Scientist: The target is a beta-lactamase-inhibitor-like PepSY-like domain-containing protein from Pedobacter: MKYALTFLLCLFGLFSCAQHFKLNQLESLIGQPVSSVTDSLVQHRWEVRPELSGKQGHQLYKTFSFGNHASEQGKALSWFRIQADNEITNQLYYQVSGAEAYQLILEEIKQTGAEKKDIQEIEAQQISTYYISTDYIFQTIVGNDSYTIMVMPNQ

The starting nanobody, numbered sequentially along its chain, is: QVQLQESGGGLVQAGGSLRLSCAASGRTSSLPIMGWFRQAPGKEREFVAAVNWVIEKTYNADSVKGRFTISRDNAKNTVSLQMNSLKPEDTAVYYCAAGRNNVYFASEYAYWGQGTQVTVSS

Here is the predicted structure of the unmutated complex.
């Protein structure tokens, strides 16, 4: 069903088809080695951005982009970032490709029964909401034309 | 719009303790993360500790785990860093910072204090 919709969007002459992650796919990355997550993302056409990646002690972050804007170098259609402690992924940020995909993930988050904790409108014109479940903490960050999901373990 | 002011730095002998405080003024209700970073001469600014007061989680760098404790007084918009068992390698300027989305990386913090010097002598 979801792949059929994505396939139809490609048929209208757009040459870039965004990879859509379901919530359980995002959750499955938590606890994996950075190398395994990197291999998986690269296999799905995400590109590592070394200039937006780094390490401080045992903490490491790695940033990926999907789709580059042809007229604005350095811009991308979507971003993914993983964070790790001692090479084990323990947090991620996923910029969702659009409002429809965001609503699908948001509904999955709500179906976990997570407790919602809103942060009111902030200066950067973003609305942030935390959803706290037994095993995971999720954060949605909604801007004017951007939607980002954070996933981390609830420990 | 938000201003952060550190206090409590100073000179202490190895093994001693200090308590740093960070007073926040301005509109801080939209800043779930407050943290401490430090910078020694000739080194890059590094993460020390942080708290996300919305989800009630604290974070410590490995180098200070078990020795430093971060806490927040929500009513006073004050974050404190209790530093015990201090070592000469803890010598640095300590900075308070506030942010929205990330804990470990300085580039993700929107507001910064001016810093307070901590010097640990052997």
């Amino acid at each position: 069903m979801k792949y059929a919709l994505t396939f139809l969007l490609c048929l209208f002459g757009l040459f870039s088809c965004a990879q859509h992650f379901k919530l359980n796919q995002l959750e499955s990355l938590i606890g994996q080695p950075v190398s395994s997550v990197t291999d998986s993302l690269v296999q799905h056409r995400w590109e590592v951005r070394p200039e937006l990646s780094g390490k401080q002690g045992h903490q490491l972050y790695k940033t990926f982009s999907f789709g580059n804007h042809a007229s604005e170098q350095g811009k991308a259609l979507s971003w993914f970032r993983i964070q790790a402690d001692n090479e084990i992924t323990n947090q991620l940020y996923y910029q969702v490709s659009g409002a429809e995909a965001y609503q699908l993930i948001l509904e999955e988050i709500k179906q976990t029964g997570a407790e919602k904790k809103d942060i009111q409108e902030i200066e950067a014109q973003q609305i942030s909401t935390y959803y706290i479940s037994t095993d995971y903490i999720f954060q949605t960050i909604v801007g004017n034309d951007s939607y980002t999901i954070m996933v981390m373990p609830n420990q | 719009q938000v201003q952060l002011q550190e206090s409590g730095g100073g000179l202490v002998q190895a093994g001693g303790s200090l308590r740093l405080s960070c007073a926040a003024s301005g509109r801080t209700s939209s800043l779930p993360i407050m943290g401490w970073f430090r910078q020694a001469p000739g080194k890059e600014r590094e993460f020390v500790a942080a708290v996300n007061w919305v989800i009630e989680k604290t974070y410590n760098a490995d180098s200070v785990k078990g020795r430093f404790t971060i806490s927040r007084d929500n009513a006073k918009n004050t974050v404190s860093l209790q530093m015990n068992s201090l070592k000469p390698e803890d010598t640095a300027v300590y900075y308070c910072a506030a942010g929205r989305n990330n804990v470990y990386f300085a580039s993700e913090y929107a507001y910064w204090g001016q810093g307070t010097q901590v010097t640990v002598s052997s």

All structures and binding effects here are computed, not measured.

What do the nanobody replacements Ser29→Val and Pro32→Asp in CDR1, with Asn101→Leu in CDR3, do?

Colleague: The mutant ranks better and becomes the parent sequence. In a shifted pose, Val29 rests against target Ile122, where serine only grazed Ile119. Asp32 trades proline's contact with target Ile119 for a hydrogen bond to Tyr130. Asn101 touched target Ile141 and bonded to Tyr93 through its backbone, whereas leucine lies against Tyr93. Added nonpolar contact and the new bond may both help, but their shares can't be separated.

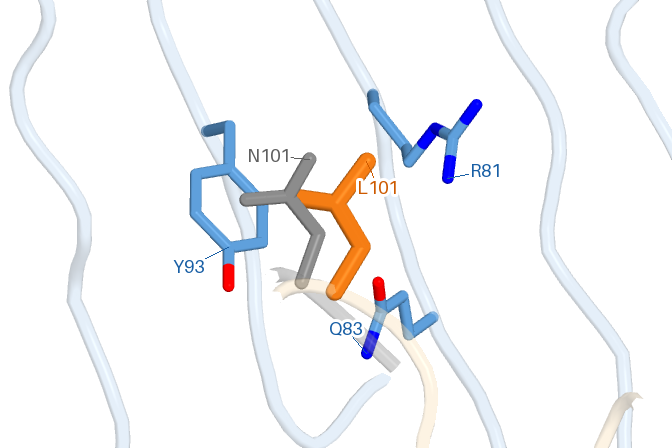
Asn101→Leu near target Arg81, Gln83 and Tyr93, with the old binder laid onto the new pose, the old side chain gray, the new one orange and target residues blue. Each close-up shows one of several predicted models, with close polar atoms joined by dashes; the text follows the consensus of the predictions, so the two can differ.

Scientist: What about Arg27→Ser and Val29→Tyr in CDR1, with Asn52→Asp in CDR2?

Colleague: Predicted binding is greatly reduced, so the parent stays. In it, Arg27 has no steady contact, Val29 touches target Ile122, and Asn52 hydrogen-bonds to target Tyr130. Tyrosine adds bulk and aspartate adds charge, but the mutant has no reliable pose to reveal a cause.

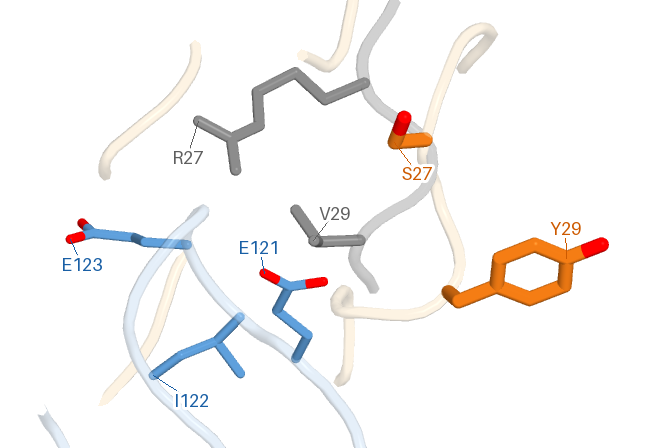
Val29→Tyr and Arg27→Ser, with target Glu121, Ile122 and Glu123.

Scientist: And Ser30→Asp in CDR1 with Trp53→Leu in CDR2?

Colleague: That ranks worse. Both original residues touch target Gln120, serine with a hydrogen bond. Leu53 finds no steady partner, while Asp30 only brushes target Glu121, Ile122 and Glu123, an acidic stretch that may disfavor another negative charge.

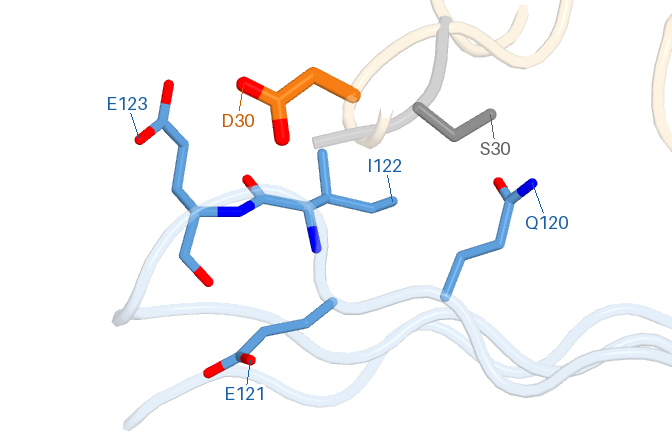
Ser30→Asp, with target Gln120, Glu121, Ile122 and Glu123.

Scientist: How do Asn102→His and Glu108→Asp fare in CDR3?

Colleague: The predicted effect is negative. Histidine hydrogen-bonds to target Gln83, which asparagine rested against, and the shorter Asp108 keeps the salt bridge to target Arg81. The contacts don't explain the decline.

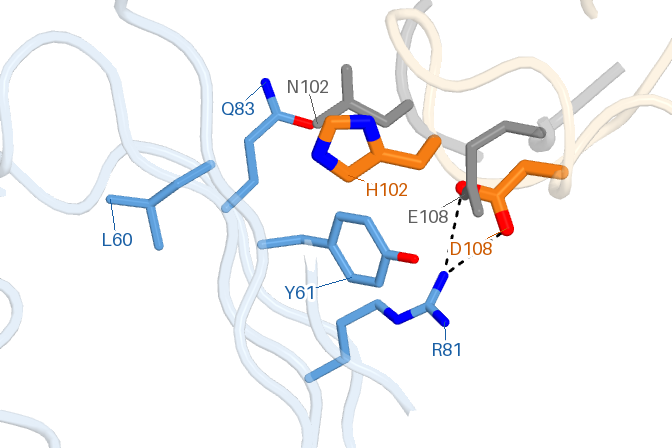
Asn102→His and Glu108→Asp, with target Leu60, Tyr61, Arg81 and Gln83.

Scientist: Suppose CDR3 takes Arg100→Thr and Tyr104→Thr.

Colleague: Predicted binding is essentially unchanged, and the parent is kept. Thr100 retains arginine's contact with target Ile122, adding Ile141 and a backbone hydrogen bond to Gln139. Thr104 hydrogen-bonds to target Gln59, where tyrosine lay against it. Elsewhere, bonds to target Gln120 and Tyr130 give way to others, so gains and losses may cancel.

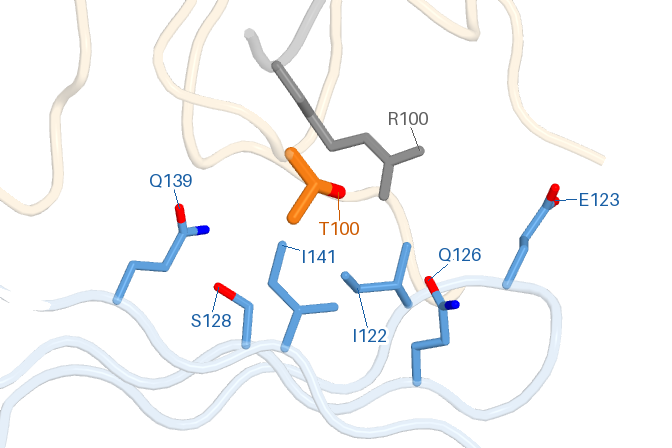
Arg100→Thr, with target Ile122, Glu123, Gln126, Ser128, Gln139 and Ile141.

Scientist: What happens with Lys57→Ser in CDR2 and Tyr111→Trp in CDR3?

Colleague: This mutant ranks worse. Lysine's long chain reaches target Met152, and the short serine doesn't. Tryptophan still touches target Glu123, but the hydrogen bond that tyrosine made there is gone. Either loss could matter.

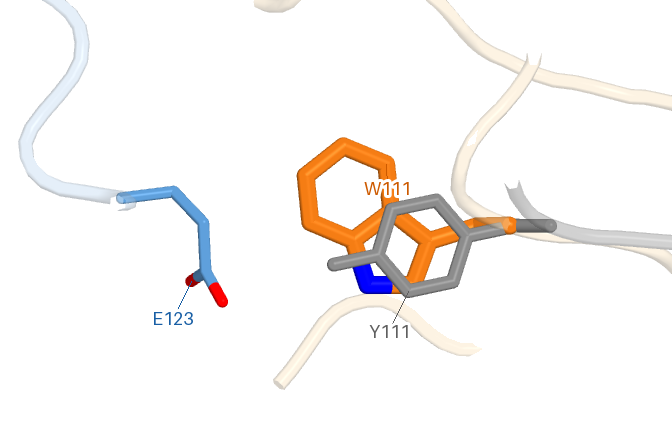
Tyr111→Trp beside target Glu123.

Scientist: And Asn102→Arg with Tyr104→Phe, both in CDR3?

Colleague: The predicted effect is strongly negative. Phe104 keeps tyrosine's contact with target Gln59. Arg102 touches target Gln83 as asparagine did, and also Tyr93 and Arg81, bringing two positive charges together. Repulsion is a plausible cause, though this pair doesn't isolate it.

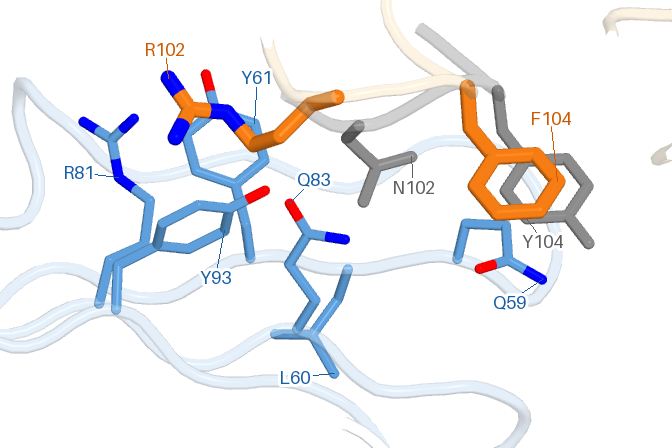
Asn102→Arg and Tyr104→Phe, with target Gln59, Leu60, Tyr61, Arg81, Gln83 and Tyr93.

Scientist: What if Val29→Ser in CDR1 accompanies Tyr104→Arg in CDR3?

Colleague: It ranks far worse. Ser29 gives up valine's contact with target Ile122 and only skims Gln120. Arg104 leaves target Gln59 for a salt bridge with Asp85. The pose shifts and the nanobody's Ser30 loses target Gln120, so the new bridge apparently can't repay what is disturbed.

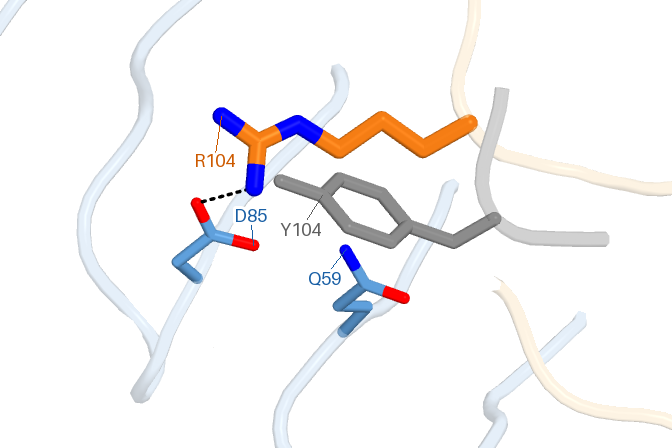
Tyr104→Arg, with target Gln59 and Asp85.

Scientist: How about Thr28→Ser in CDR1 and Asn52→Leu in CDR2?

Colleague: Predicted binding is improved, and this becomes the parent sequence. Ser28 lightly brushes target Glu121 through Glu123, where threonine had no steady contact. Leu52 drops asparagine's hydrogen bond to target Tyr130, only grazing it and Met152. The benefit may be indirect: the nanobody's Val54 gains target Gln120, Arg100 bonds to target Gln126, and Leu101's backbone bonds to target Gln83, although Val29 loses target Ile122.

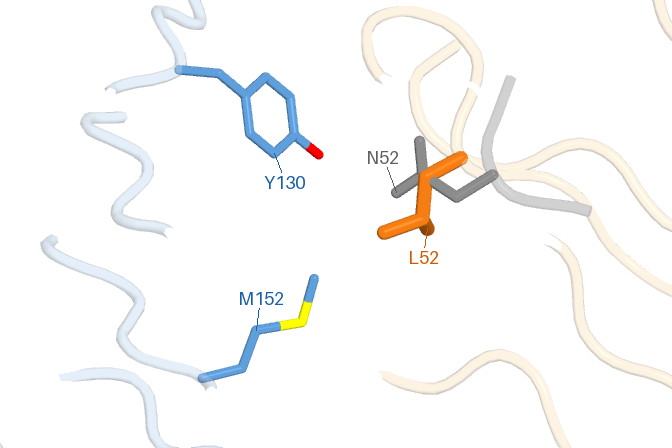
Asn52→Leu, with target Tyr130 and Met152.

Scientist: What comes of Val54→Pro in CDR2 with Tyr104→Glu in CDR3?

Colleague: The mutant ranks far below the new parent. There, Val54 sits against target Gln120 and Tyr130, and Tyr104 against target Gln59. Proline could distort its loop and glutamate puts a charge in place of a ring, but without a trustworthy pose these are guesses.

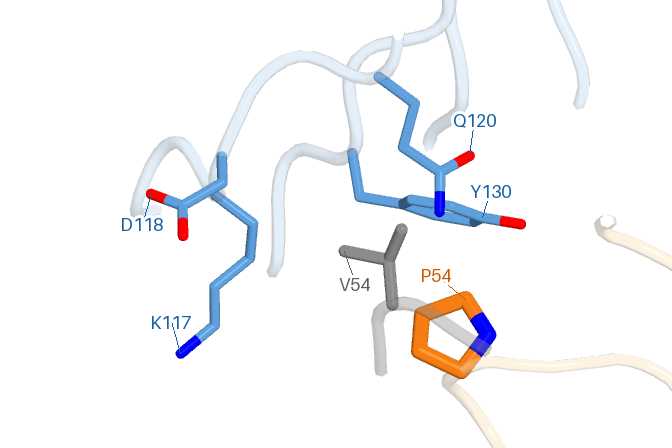
Val54→Pro, with target Lys117, Asp118, Gln120 and Tyr130.

Scientist: Consider Leu52→Val and Lys57→Ile in CDR2, plus Leu101→Gln in CDR3.

Colleague: Predicted binding is sharply reduced, and the complex can't be placed with confidence. In the parent, Leu52 makes only light contact and Lys57 touches target Met152, while Leu101 nestles against target Trp79, Arg81 and Tyr93. Polar glutamine may suit that largely aromatic patch poorly, though the other replacements could contribute.

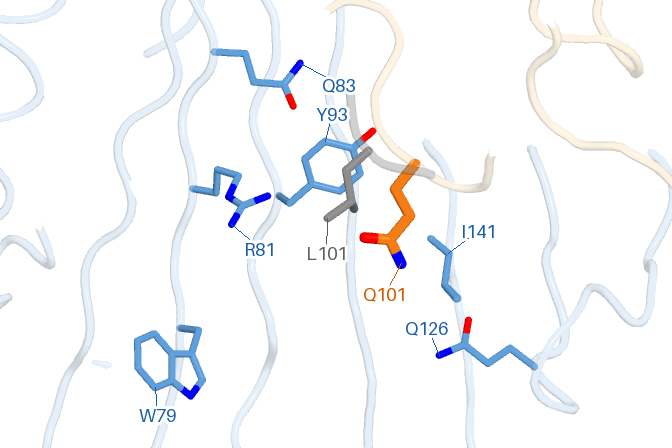
Leu101→Gln, with target Trp79, Arg81, Gln83, Tyr93, Gln126 and Ile141.

Scientist: And Tyr59→Val in CDR2, with Tyr104→Leu and Ala110→Gly in CDR3?

Colleague: That ranks much worse. Nanobody position 59 grazes target Met152 either way, and position 110 has no steady contact. Leu104 only skims target Gln59 and Gln83, loosening tyrosine's hold on Gln59. The pose shifts and brings framework Asp62 near target Asp85, a pairing of like charges that may add to the cost.

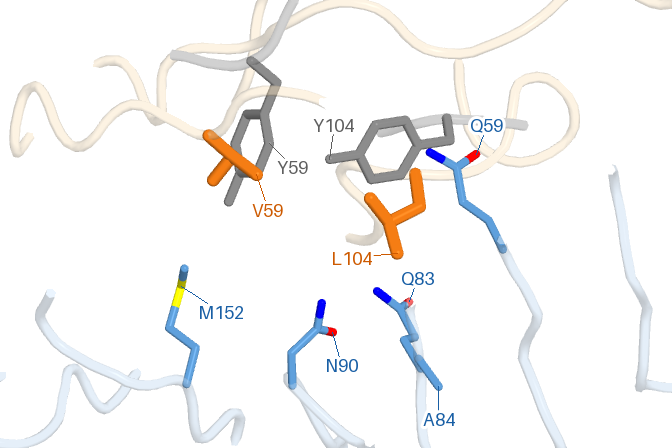
Tyr104→Leu and Tyr59→Val, with target Gln59, Gln83, Ala84, Asn90 and Met152.

Scientist: What do Val54→Phe and Ile55→Gly in CDR2 do alongside Asn102→Tyr in CDR3?

Colleague: Their predicted effect is heavily negative, with no dependable pose. The parent's Val54 and Ile55 both meet target Tyr130, Ile55 also reaches target Ile137, and Asn102 hydrogen-bonds to target Gln83. Glycine removes a hydrophobic side chain, and the two new rings may crowd sites that held smaller residues.

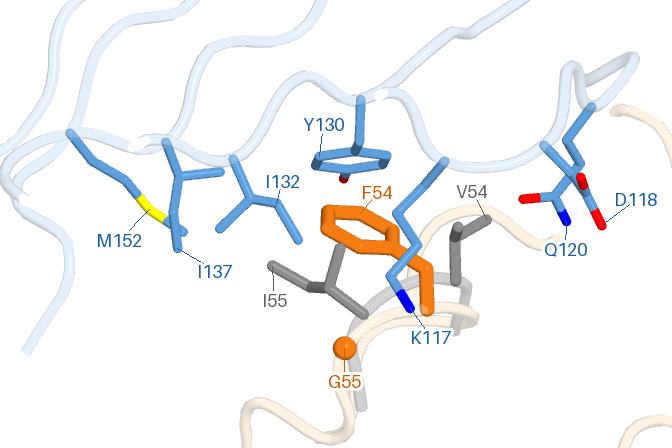
Val54→Phe and Ile55→Gly laid onto the parent's pose, with target Lys117, Asp118, Gln120, Tyr130, Ile132, Ile137 and Met152.

Scientist: How does Asp32→Pro in CDR1 go with Asn102→Thr in CDR3?

Colleague: It ranks far worse. Proline touches target Ile122 but can't make aspartate's hydrogen bonds to Tyr130 and Gln139. Thr102 keeps asparagine's bond to target Gln83, adding one to Arg81 and a contact with Tyr61, yet its neighbors lose bonds to target Gln126 and Gln83. Those losses may outweigh the additions.

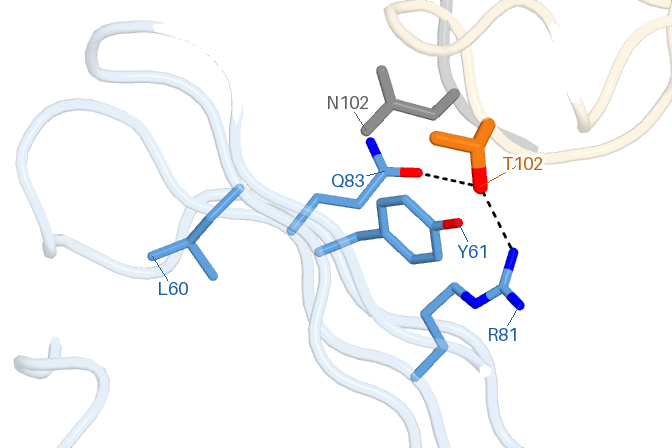
Asn102→Thr, with target Leu60, Tyr61, Arg81 and Gln83.

Scientist: What about Leu31→Gly in CDR1, Leu52→Ile in CDR2 and Tyr104→Thr in CDR3?

Colleague: Predicted binding is greatly reduced. Position 31 still just grazes target Ile122, Ile52 meets target Tyr130 more fully than leucine, and Thr104 adds a hydrogen bond to the contact with target Gln59. However, the nanobody's Asp32 loses its bonds to target Tyr130 and Gln139. Thr104 appeared in a neutral mutant earlier, so I suspect the other replacements, perhaps glycine loosening CDR1.

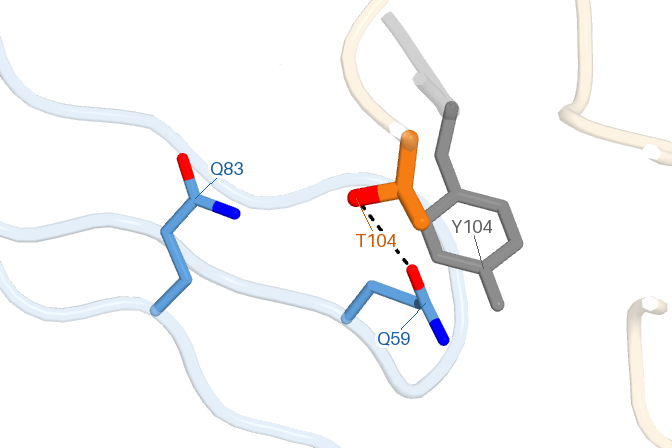
Tyr104→Thr, with target Gln59 and Gln83.

Scientist: And Asp32→Asn in CDR1 with Arg100→Trp in CDR3?

Colleague: The predicted effect is negative. Asn32 preserves the hydrogen bonds to target Tyr130 and Gln139, though without aspartate's charge. Trp100 lies against target Ile122 and Glu123 but forfeits arginine's salt bridge to Glu123 and bond to Gln126. Those polar links may be worth more than the ring's contact.

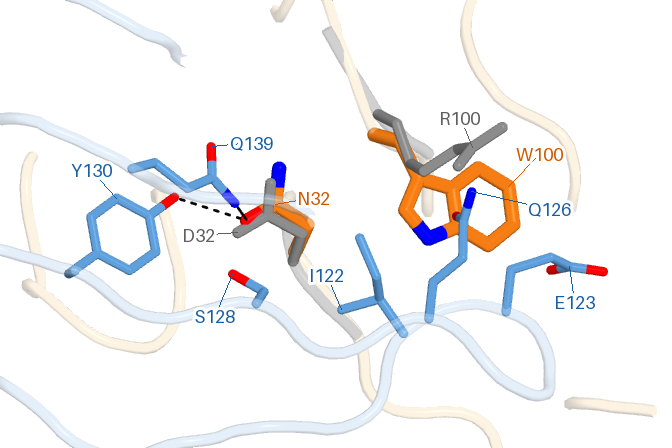
Arg100→Trp and Asp32→Asn, with target Ile122, Glu123, Gln126, Ser128, Tyr130 and Gln139.

Scientist: What do Arg100→Phe and Tyr104→His do in CDR3?

Colleague: The mutant ranks far worse. Phe100 likewise exchanges arginine's polar links for contact with target Ile122 and Glu123. His104 still touches target Gln59 and adds a hydrogen bond, but the nanobody's Leu101 loses its backbone bond to target Gln83. Losing arginine may again be costly, though threonine was tolerated in the earlier parent, where Arg100 lacked those links.

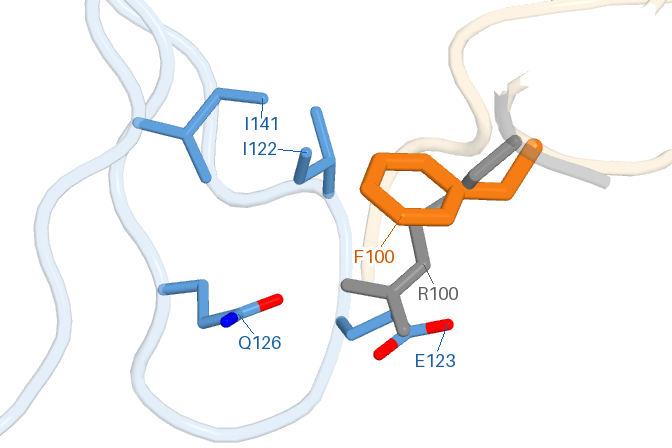
Arg100→Phe, with target Ile122, Glu123, Gln126 and Ile141.

Scientist: Which design is best overall?

Colleague: The one carrying Thr28→Ser, Ser29→Val, Pro32→Asp, Asn52→Leu and Asn101→Leu. It ranks far better than the start and has a confidently predicted interface: QVQLQESGGGLVQAGGSLRLSCAASGRSVSLDIMGWFRQAPGKEREFVAAVLWVIEKTYNADSVKGRFTISRDNAKNTVSLQMNSLKPEDTAVYYCAAGRLNVYFASEYAYWGQGTQVTVSS

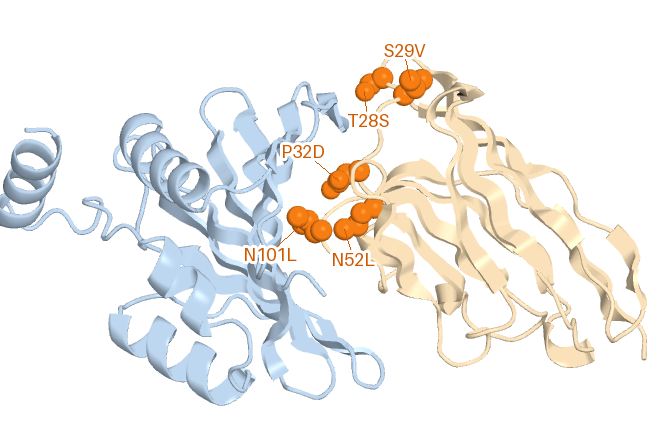
The whole final complex, with the target pale blue, the binder pale orange and side chains that differ from the start as orange spheres.

Scientist: So what does this target want from a binder?

Colleague: Replacements always came in groups, so single positions remain inferences. In CDR3, the predictions favor hydrophobic Leu101 against target Trp79, Arg81 and Tyr93, compact polar Asn102 at target Gln83, and aromatic Tyr104 and Phe105 around target Gln59, although threonine at 104 was tolerated once. They also favor complementary partners: Glu108 for target Arg81, and Arg100 and Tyr111 for target Glu123.

In CDR1, they favor small Ser30 by target Gln120 and a hydrogen-bonding side chain at 32 for target Tyr130 and Gln139. In CDR2, aliphatic Val54 and Ile55 cover target Tyr130, while the long Lys57 reaches target Met152.

The predictions argue against positive charge at nanobody position 102, negative charge at 30, either charge at 104, aromatic rings at 100, and proline or glycine at 32, 54 or 55 as tried here. A new hydrogen bond or salt bridge often fails to improve predicted binding when existing contacts are lost with it.